User: How does this minibinder sit on its target, a YxiG family protein from Bacillales?

Target: MNKKDIELQRSLEFLANGWEVSKLDIDYLHETISLIVESIRQQQIVRTHITFKEVLSFYVYQEEVAYSETLDATYRLNDRGKDDNVFVSEIGFHRNGFGQVKIKCIDPEQTAINAITSKTNMYFQVNNKDHFFIECNAIEINDDVFEGLIQSSESLKITLD

Starting design: MRFRRVPLEVELEILGETYIFRVAVPRPEGFKFSDVRRIRIRILRNDDGIKVELFLDFPSKRR

Structure prediction before any mutation:
């Protein structure tokens, strides 16, 4: 793991717990996802602007129900009023991924490459229930830019028919 | 634009669980399955169970 990967991981770790989401914007045309988070420090609002760039994959997993062992019952998680804040519960980077999808074409007439694989390398969660998985090659945090986040050549298996 | 429906098998591993499902998706004519640029997945778990939507984005123009 190189120094820039570690620096990115640490930069993101400071943004969990206590940071509110003020903006989440998905721009399919420019292949970006923009996230603005805010915290109060020493009576000042501190804003961190995060832009995921060169986005190849994006998975959203939302839970509206949960099971409580204490109550032995299922209940709804997402019962918020319009004034409720949206908090970053977790945010992170791992080059080897958080979520993965393999898609295989079943059509026998497709004889060249019949499969694609996506591994997401970015993750954030809001309000302990909404999960966002992003595969991107670059991220900008305020003025800091981190590039080359997707391994361009690992031991790929592109040999199937 | 003309489309051909392509049968896919999808294996999604997320949050420690694995989902395997089959769908037929539209693919624009003139593109190969390997031309997919972007994968988007929406997963919603609610009172009715779990719903998964898969979107494959192809390049805007290629001939």
């Amino acid at each position: 793991m190189n120094k820039k990967d570690i620096e990115l991981q640490r930069s993101l770790e400071f943004l969990a717990n206590g940071w509110e989401v003020s903006k989440l914007d998905i721009d399919y045309l420019h292949e970006t996802i923009s996230l603005i988070v805010e915290s109060i420090r020493q009576q000042q609002i501190v804003r961190t602007h995060i832009t995921f760039k060169e986005v190849l994959s994006f998975y959203v997993y939302q839970e509206e129900v949960a099971y409580s062992e204490t109550l032995d019952a299922t209940y709804r998680l997402n019962d918020r009023g319009k004034d409720d804040n949206v908090f970053v519960s977790e945010i992170g980077f791992h080059r080897n991924g958080f979520g993965q999808v393999k898609i295989k074409c079943i059509d026998p007439e497709q004889t060249a490459i019949n499969a694609i694989t996506s591994k997401t390398n970015m993750y954030f969660q809001v309000n302990n229930k909404d999960h966002f998985f992003i595969e991107c090659n670059a991220i900008e945090i305020n003025d800091d830019v981190f590039e080359g986040l997707i391994q361009s050549s690992e031991s790929l298996k592109i040999t199937l028919d | 634009m003309r489309f051909r429906r392509v049968p896919l098998e999808v294996e999604l591993e997320i949050l420690g669980e694995t989902y395997i499902f089959r769908v037929a998706v539209p693919r624009p004519e003139g593109f190969k399955f390997s031309d997919v640029r972007r994968i988007r997945i929406r997963i919603l778990r609610n009172d009715d169970g779990i719903k998964v939507e898969l979107f494959l984005d192809f390049p805007s123009k290629r001939r």

Reply: Its first strand pairs with target Gln100 to Ile106, and its third with target Leu56 to Glu64. Its hydrophobic side chains cover target Tyr59, Tyr61, Val101, Ile103, Ile116 and Phe133. All structures and binding outcomes here are computed, not measured.

User: What about R27F+R38K+N46E+L56D? Binder Arg38 contacts target Tyr28, Glu31 and Leu56.

Reply: This candidate is predicted to bind much more weakly than the start. Lys38 keeps the salt bridge to target Glu31 but leaves Tyr28 and Leu56. That lost coverage may matter, as may burying binder Asp56.

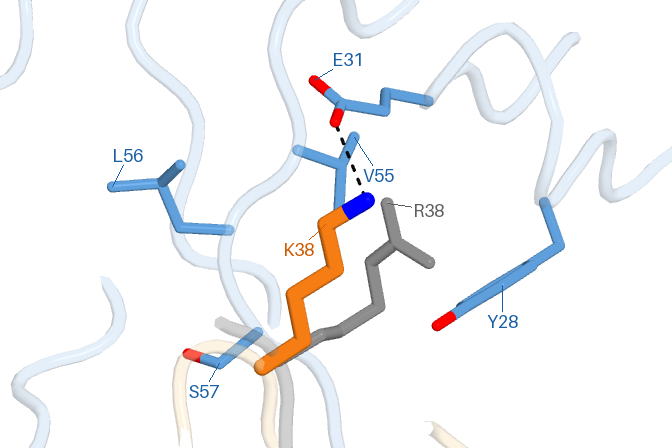
R38K near target Tyr28, Glu31 and Leu56, with the old side chain gray, the new orange and target residues blue. These views use one predicted model apiece and draw its polar contacts as dashes; some don't hold up in repeat predictions, and the text doesn't count them.

User: And R27Q+I41L+D47V+I50V? Binder Ile41 rests on target Tyr59 and Val101, while Asp47 pairs with target Arg76.

Reply: It scores far below the start. Leu41 misses target Val101 and the Arg76 salt bridge disappears; either could contribute.

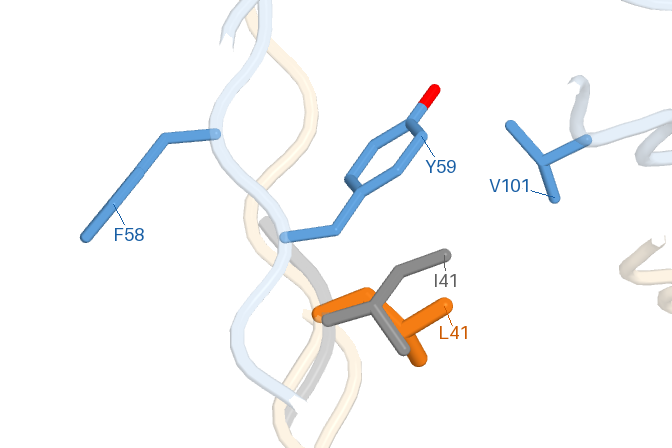
I41L beside target Phe58, Tyr59 and Val101.

User: In R4K+V6I+V10I+I14G, binder Ile14 starts against target Tyr59 and Phe133, and Arg4 against target Asp107. What happens?

Reply: Affinity is expected to fall sharply. Lys4 loses the salt bridge, and Gly14, lacking a side chain, probably leaves the aromatic patch exposed.

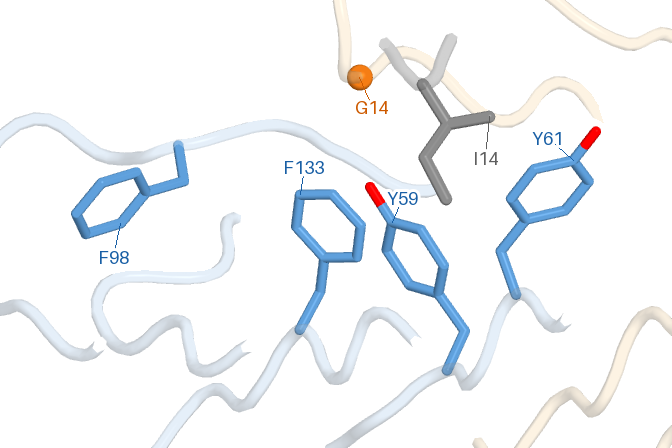
I14G among target Tyr59, Tyr61 and Phe133.

User: How about P7A+K32Y+I39A+D47N? Binder Pro7 lies on target Ile106, and Ile39 on target Ile116.

Reply: It comes out far behind in the prediction, without a reliable pose. Alanine at 39 may leave a hydrophobic hollow unfilled.

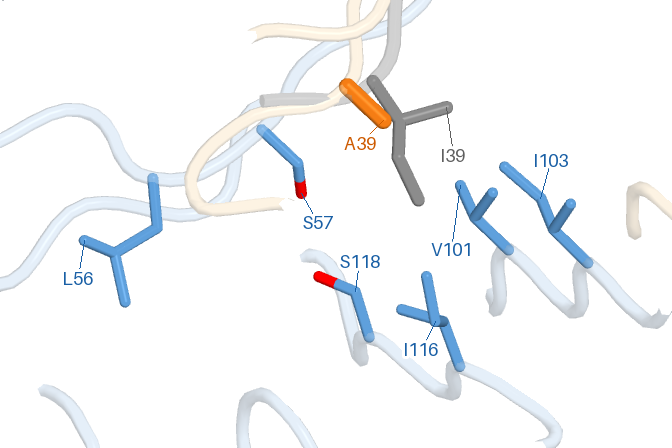
I39A near target Ile103 and Ile116.

User: Take E9Y+E11H+Y19E+I43W. Binder Glu9 and Glu11 pair with the backbone of target Lys104 and Lys102; Ile43 touches target Tyr61.

Reply: These changes are predicted to destabilize the complex greatly, leaving its arrangement uncertain. Tryptophan may crowd position 43, and removing acids near lysines could add to the cost.

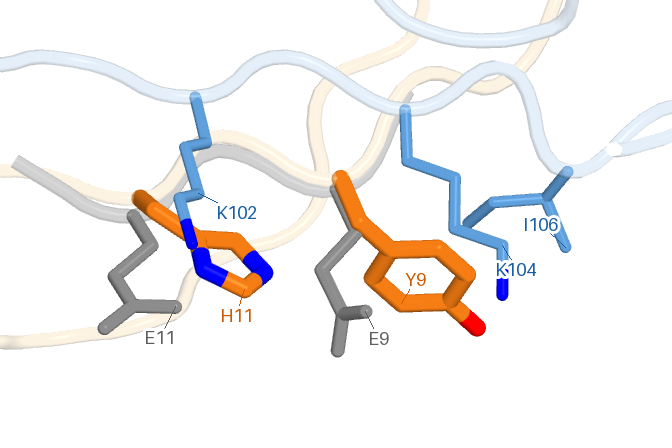
E9Y and E11H, overlaid on the earlier pose, by target Lys102, Lys104 and Ile106.

User: What of I14D+L15W+R40A? Binder Ile14 and Leu15 share target Phe133, and Arg40 hydrogen-bonds to target Tyr28.

Reply: Predicted binding is far weaker, and no dependable pose emerges. Aspartate's charge probably suits that aromatic patch poorly.

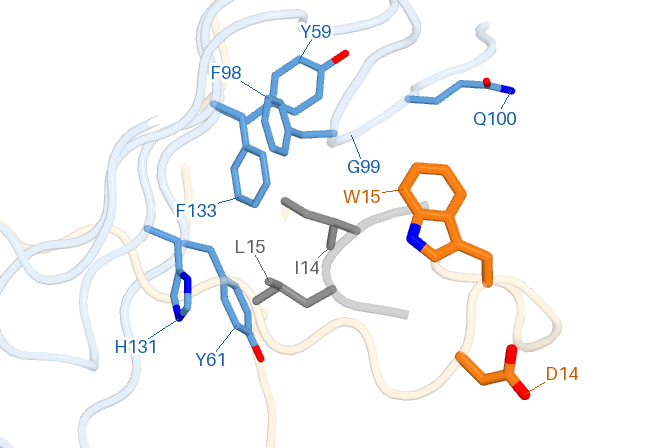
L15W and I14D, overlaid on the earlier pose, near target Tyr59, Tyr61, His131 and Phe133.

User: And K32H+R38W+I43W? Binder Arg38 bridges to target Glu31, Ile43 meets target Tyr61, and Lys32 has no lasting contact.

Reply: The candidate scores far below the start and cannot be placed confidently. Tryptophans may be too bulky along this paired strand.

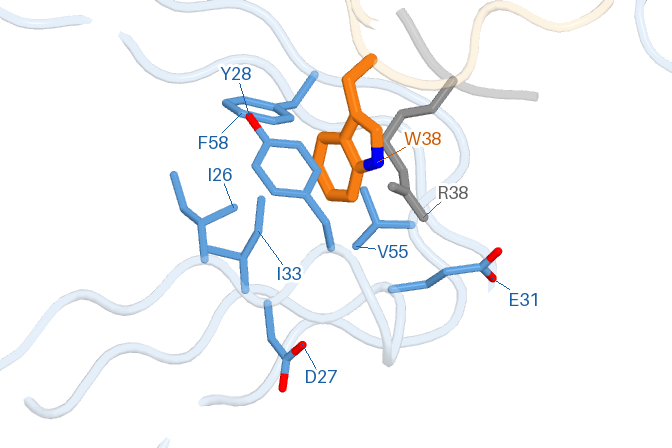
R38W near target Tyr28, Glu31 and Val55.

User: What does P7R+F33L+L44V do? Binder Pro7 touches target Ile106 and Asp107; Phe33, target Cys105, Asn114 and Ile116; Leu44, target Gln62 and Glu64.

Reply: It is predicted to bind more tightly and becomes the working design. Arg7 adds a hydrogen bond involving the backbone with target Asp107. Leu33 trades target Cys105 for Ile103 and Lys104, while Val44 stays on target Glu64. Flexible leucine may settle better than a rigid ring, though no change is tested alone.

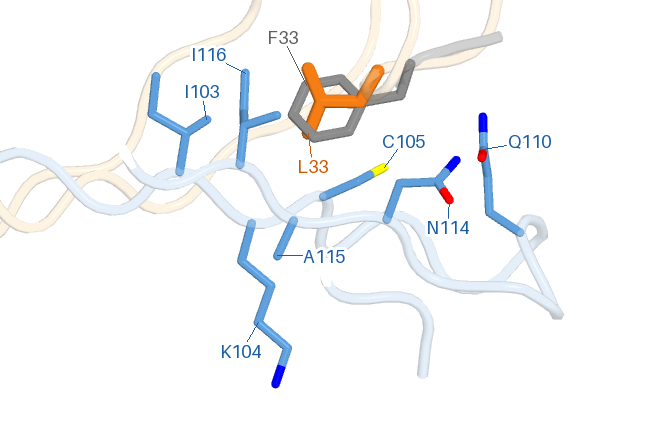
F33L among target Ile103, Lys104, Asn114 and Ile116.

User: From there, R5K+E9Q+I41V+R45Y? Binder Ile41 touches target Tyr59 and Val101; Arg45 pairs with the backbone of target Gln62, Glu64 and Val65.

Reply: In the prediction it falls far behind the working design. Tyr45 packs against target Tyr61 but loses the Val65 backbone bond. Val41, like leucine earlier, misses target Val101, suggesting isoleucine's shape matters.

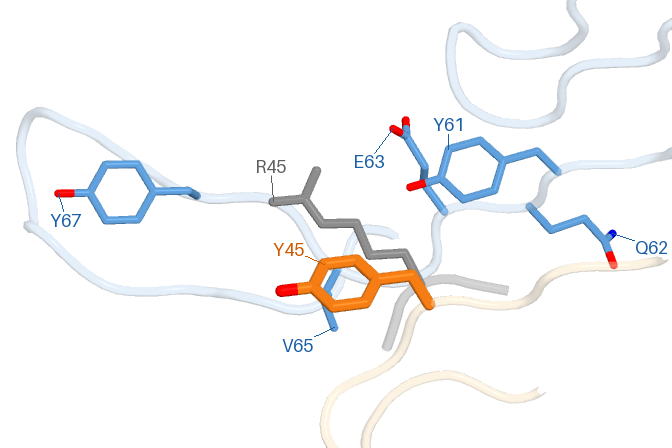
R45Y beside target Tyr61, Gln62 and Val65.

User: What about E11P+I41A+I43M? All three binder positions make backbone hydrogen bonds, to target Lys102, Phe58, Val60 and Gln62.

Reply: A large loss of affinity is expected, with no trustworthy pose. Proline lacks the amide hydrogen for strand pairing, and alanine probably underfills position 41.

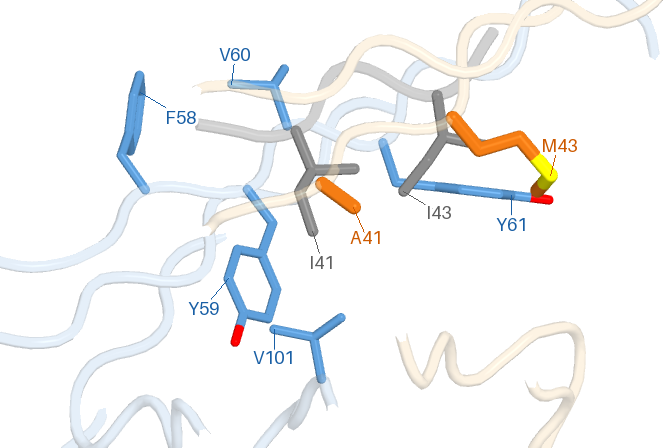
I41A and I43M, overlaid on the earlier pose, near target Tyr59, Tyr61 and Val101.

User: And L33A+I39V+I41A? Binder Leu33 and Ile39 cover target Ile103 and Ile116, and Ile41 reaches target Val101.

Reply: This scores far below the working design. Ala33 loses steady contact, Val39 keeps only Ile103, and Ala41 retains just its backbone bonds. Shrinking all three likely hollows out the interface.

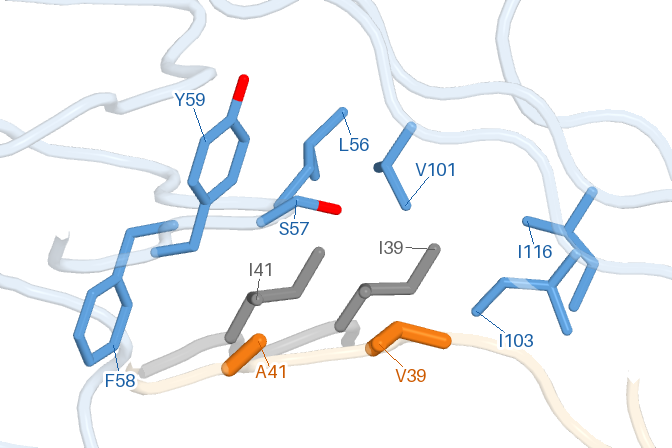
I39V and I41A near target Tyr59, Val101, Ile103 and Ile116.

User: How does E13D+R22E+R42M fare? Binder Glu13 and Arg42 hydrogen-bond to target Gln100 and Gln62, respectively; Arg22 touches target Ile106.

Reply: It is predicted to destabilize the complex severely, and its placement is unreliable. Aspartate may fall short of Gln100, and methionine cannot replace arginine's hydrogen bond.

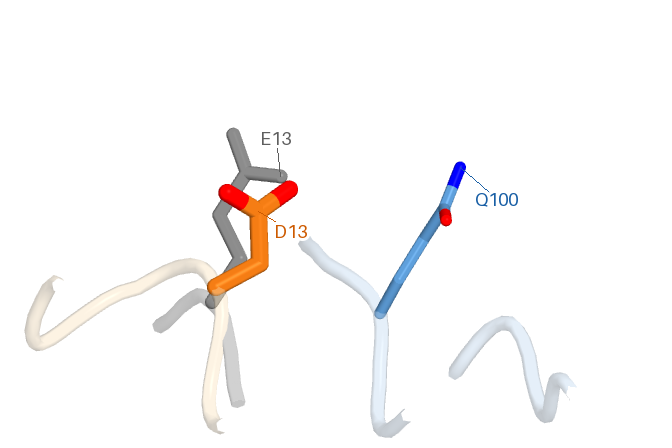
E13D beside target Gln100.

User: What of L33F+V36N+I39Q, at three binder residues touching target Ile116?

Reply: It is predicted to bind much more weakly, with no convincing pose. The start accommodates Phe33, so polar amides against a hydrophobic surface are the likelier cause.

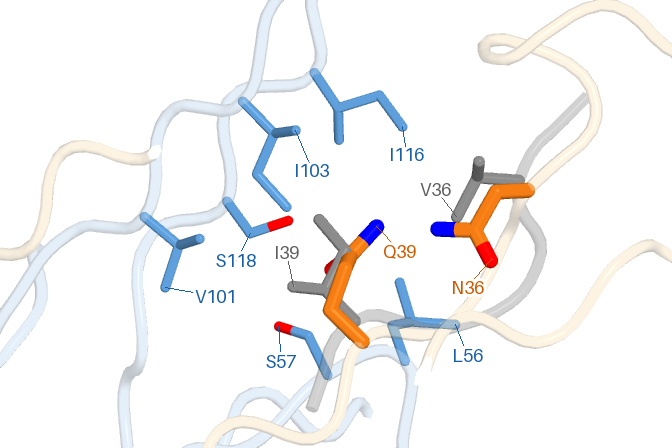
I39Q and V36N near target Ile103 and Ile116.

User: And E11S+R45H+N46Q? Binder Glu11 pairs with target Lys102, Arg45 with target Gln62, Glu64 and Val65, and Asn46 touches Glu64.

Reply: It comes out behind in the prediction. Gln46 hydrogen-bonds to target Glu64, but His45 drops the Val65 backbone bond and binder Leu15 leaves target Tyr61 and Phe133. The losses may outweigh the gain.

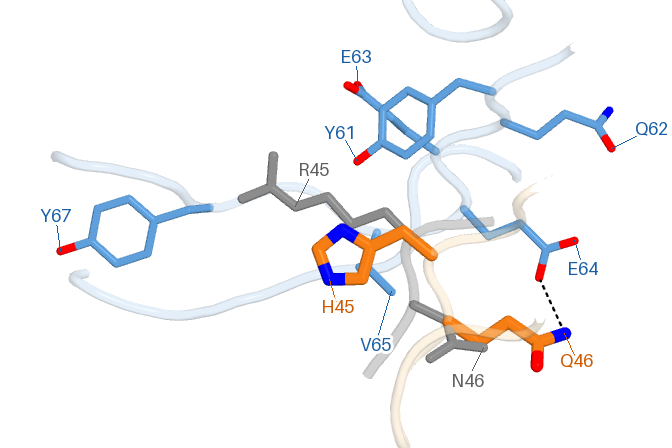
R45H and N46Q near target Tyr61, Glu64 and Val65.

User: Consider E11Q+I14N+V36N+R45W. Binder Ile14 lies against target Tyr61 and Phe133, and Val36 against target Ile116.

Reply: The changes are expected to reduce affinity greatly, and the pose is uncertain. Both asparagines put polar groups on hydrophobic patches, a plausible cause.

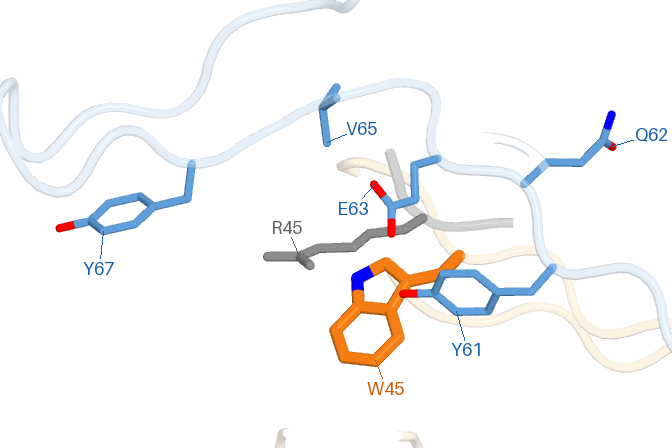
R45W, overlaid on the earlier pose, by target Tyr61, Glu63 and Val65.

User: What about I43L+R45N+N46M? Binder Ile43 touches target Tyr61, Arg45 pairs with the target backbone, and Asn46 meets target Glu64.

Reply: It scores below the working design. Leu43 keeps isoleucine's contacts, and Asn45 hydrogen-bonds to target Tyr61 and Glu63. However, the Val65 backbone bond goes and Met46 only grazes Glu64, perhaps loosening this end.

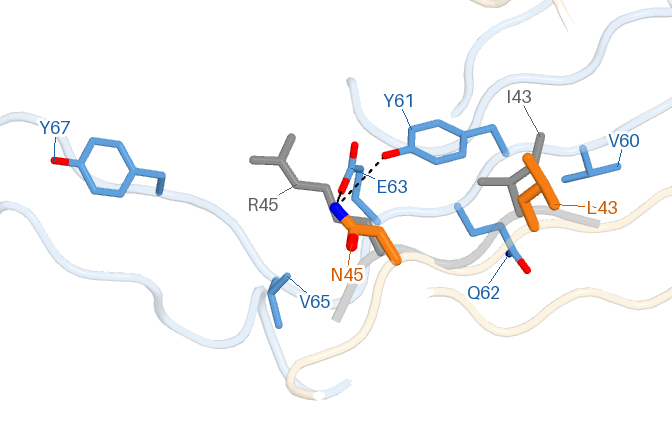
R45N and I43L near target Tyr61, Glu63 and Val65.

User: And L12V+R38L+I43L+V52M? Binder Leu12 touches target Tyr59 and Val101; Arg38, target Tyr28, Glu31 and Leu56; Ile43, target Tyr61.

Reply: This candidate is predicted to bind more tightly and becomes the working design. Leu38 gives up the salt bridge but packs against target Tyr28, Val55 and Leu56. Leu43 adds target Tyr59, Val12 keeps only Tyr59, and Met52 has no lasting target contact. Better hydrophobic fit may explain it, though Leu43 also appears in the previous candidate and cannot take the credit alone.

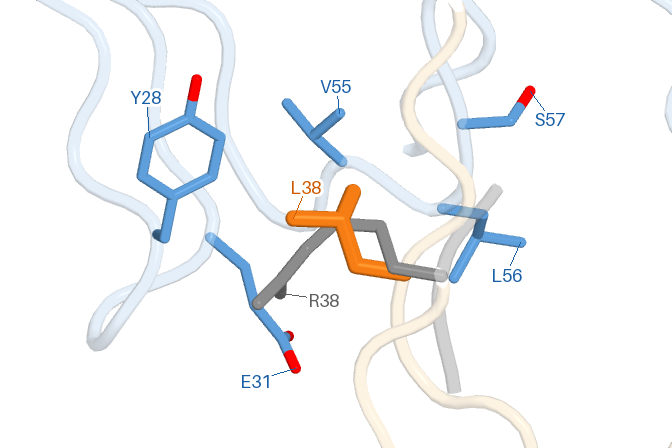
R38L beside target Tyr28, Glu31, Val55 and Leu56.

User: Which design is best overall?

Reply: That one, carrying P7R+F33L+L44V and L12V+R38L+I43L+V52M. It scores far above the start, with a confidently predicted interface.

Final design: MRFRRVRLEVEVEILGETYIFRVAVPRPEGFKLSDVRLIRIRLVRNDDGIKMELFLDFPSKRR

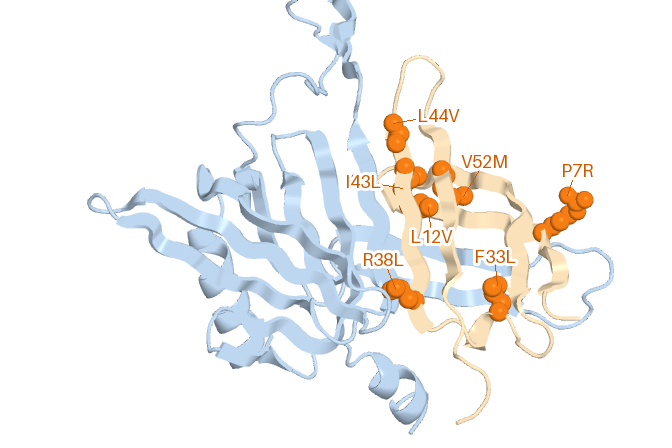
The final complex, target pale blue and binder pale orange, with side chains differing from the start as orange spheres.

User: What does this target want from a binder?

Reply: The predictions favor two paired strands, binder 7 to 13 and 39 to 45, with medium-sized hydrophobic side chains covering the target between them. That means binder Ile14 on target Tyr61 and Phe133, Leu33, Val36 and Ile39 on target Ile116, Ile41 reaching target Val101, and Leu43 on target Tyr59 and Tyr61. Binder Leu38 appears to suit target Tyr28, Val55 and Leu56, while Arg7, Glu9, Glu13, Arg42 and Arg45 line the polar edges.

They disfavor tiny or polar residues in the hydrophobic core, proline at 11, and tryptophan at 38 or 43. Because the changes come in groups, each preference remains an inference.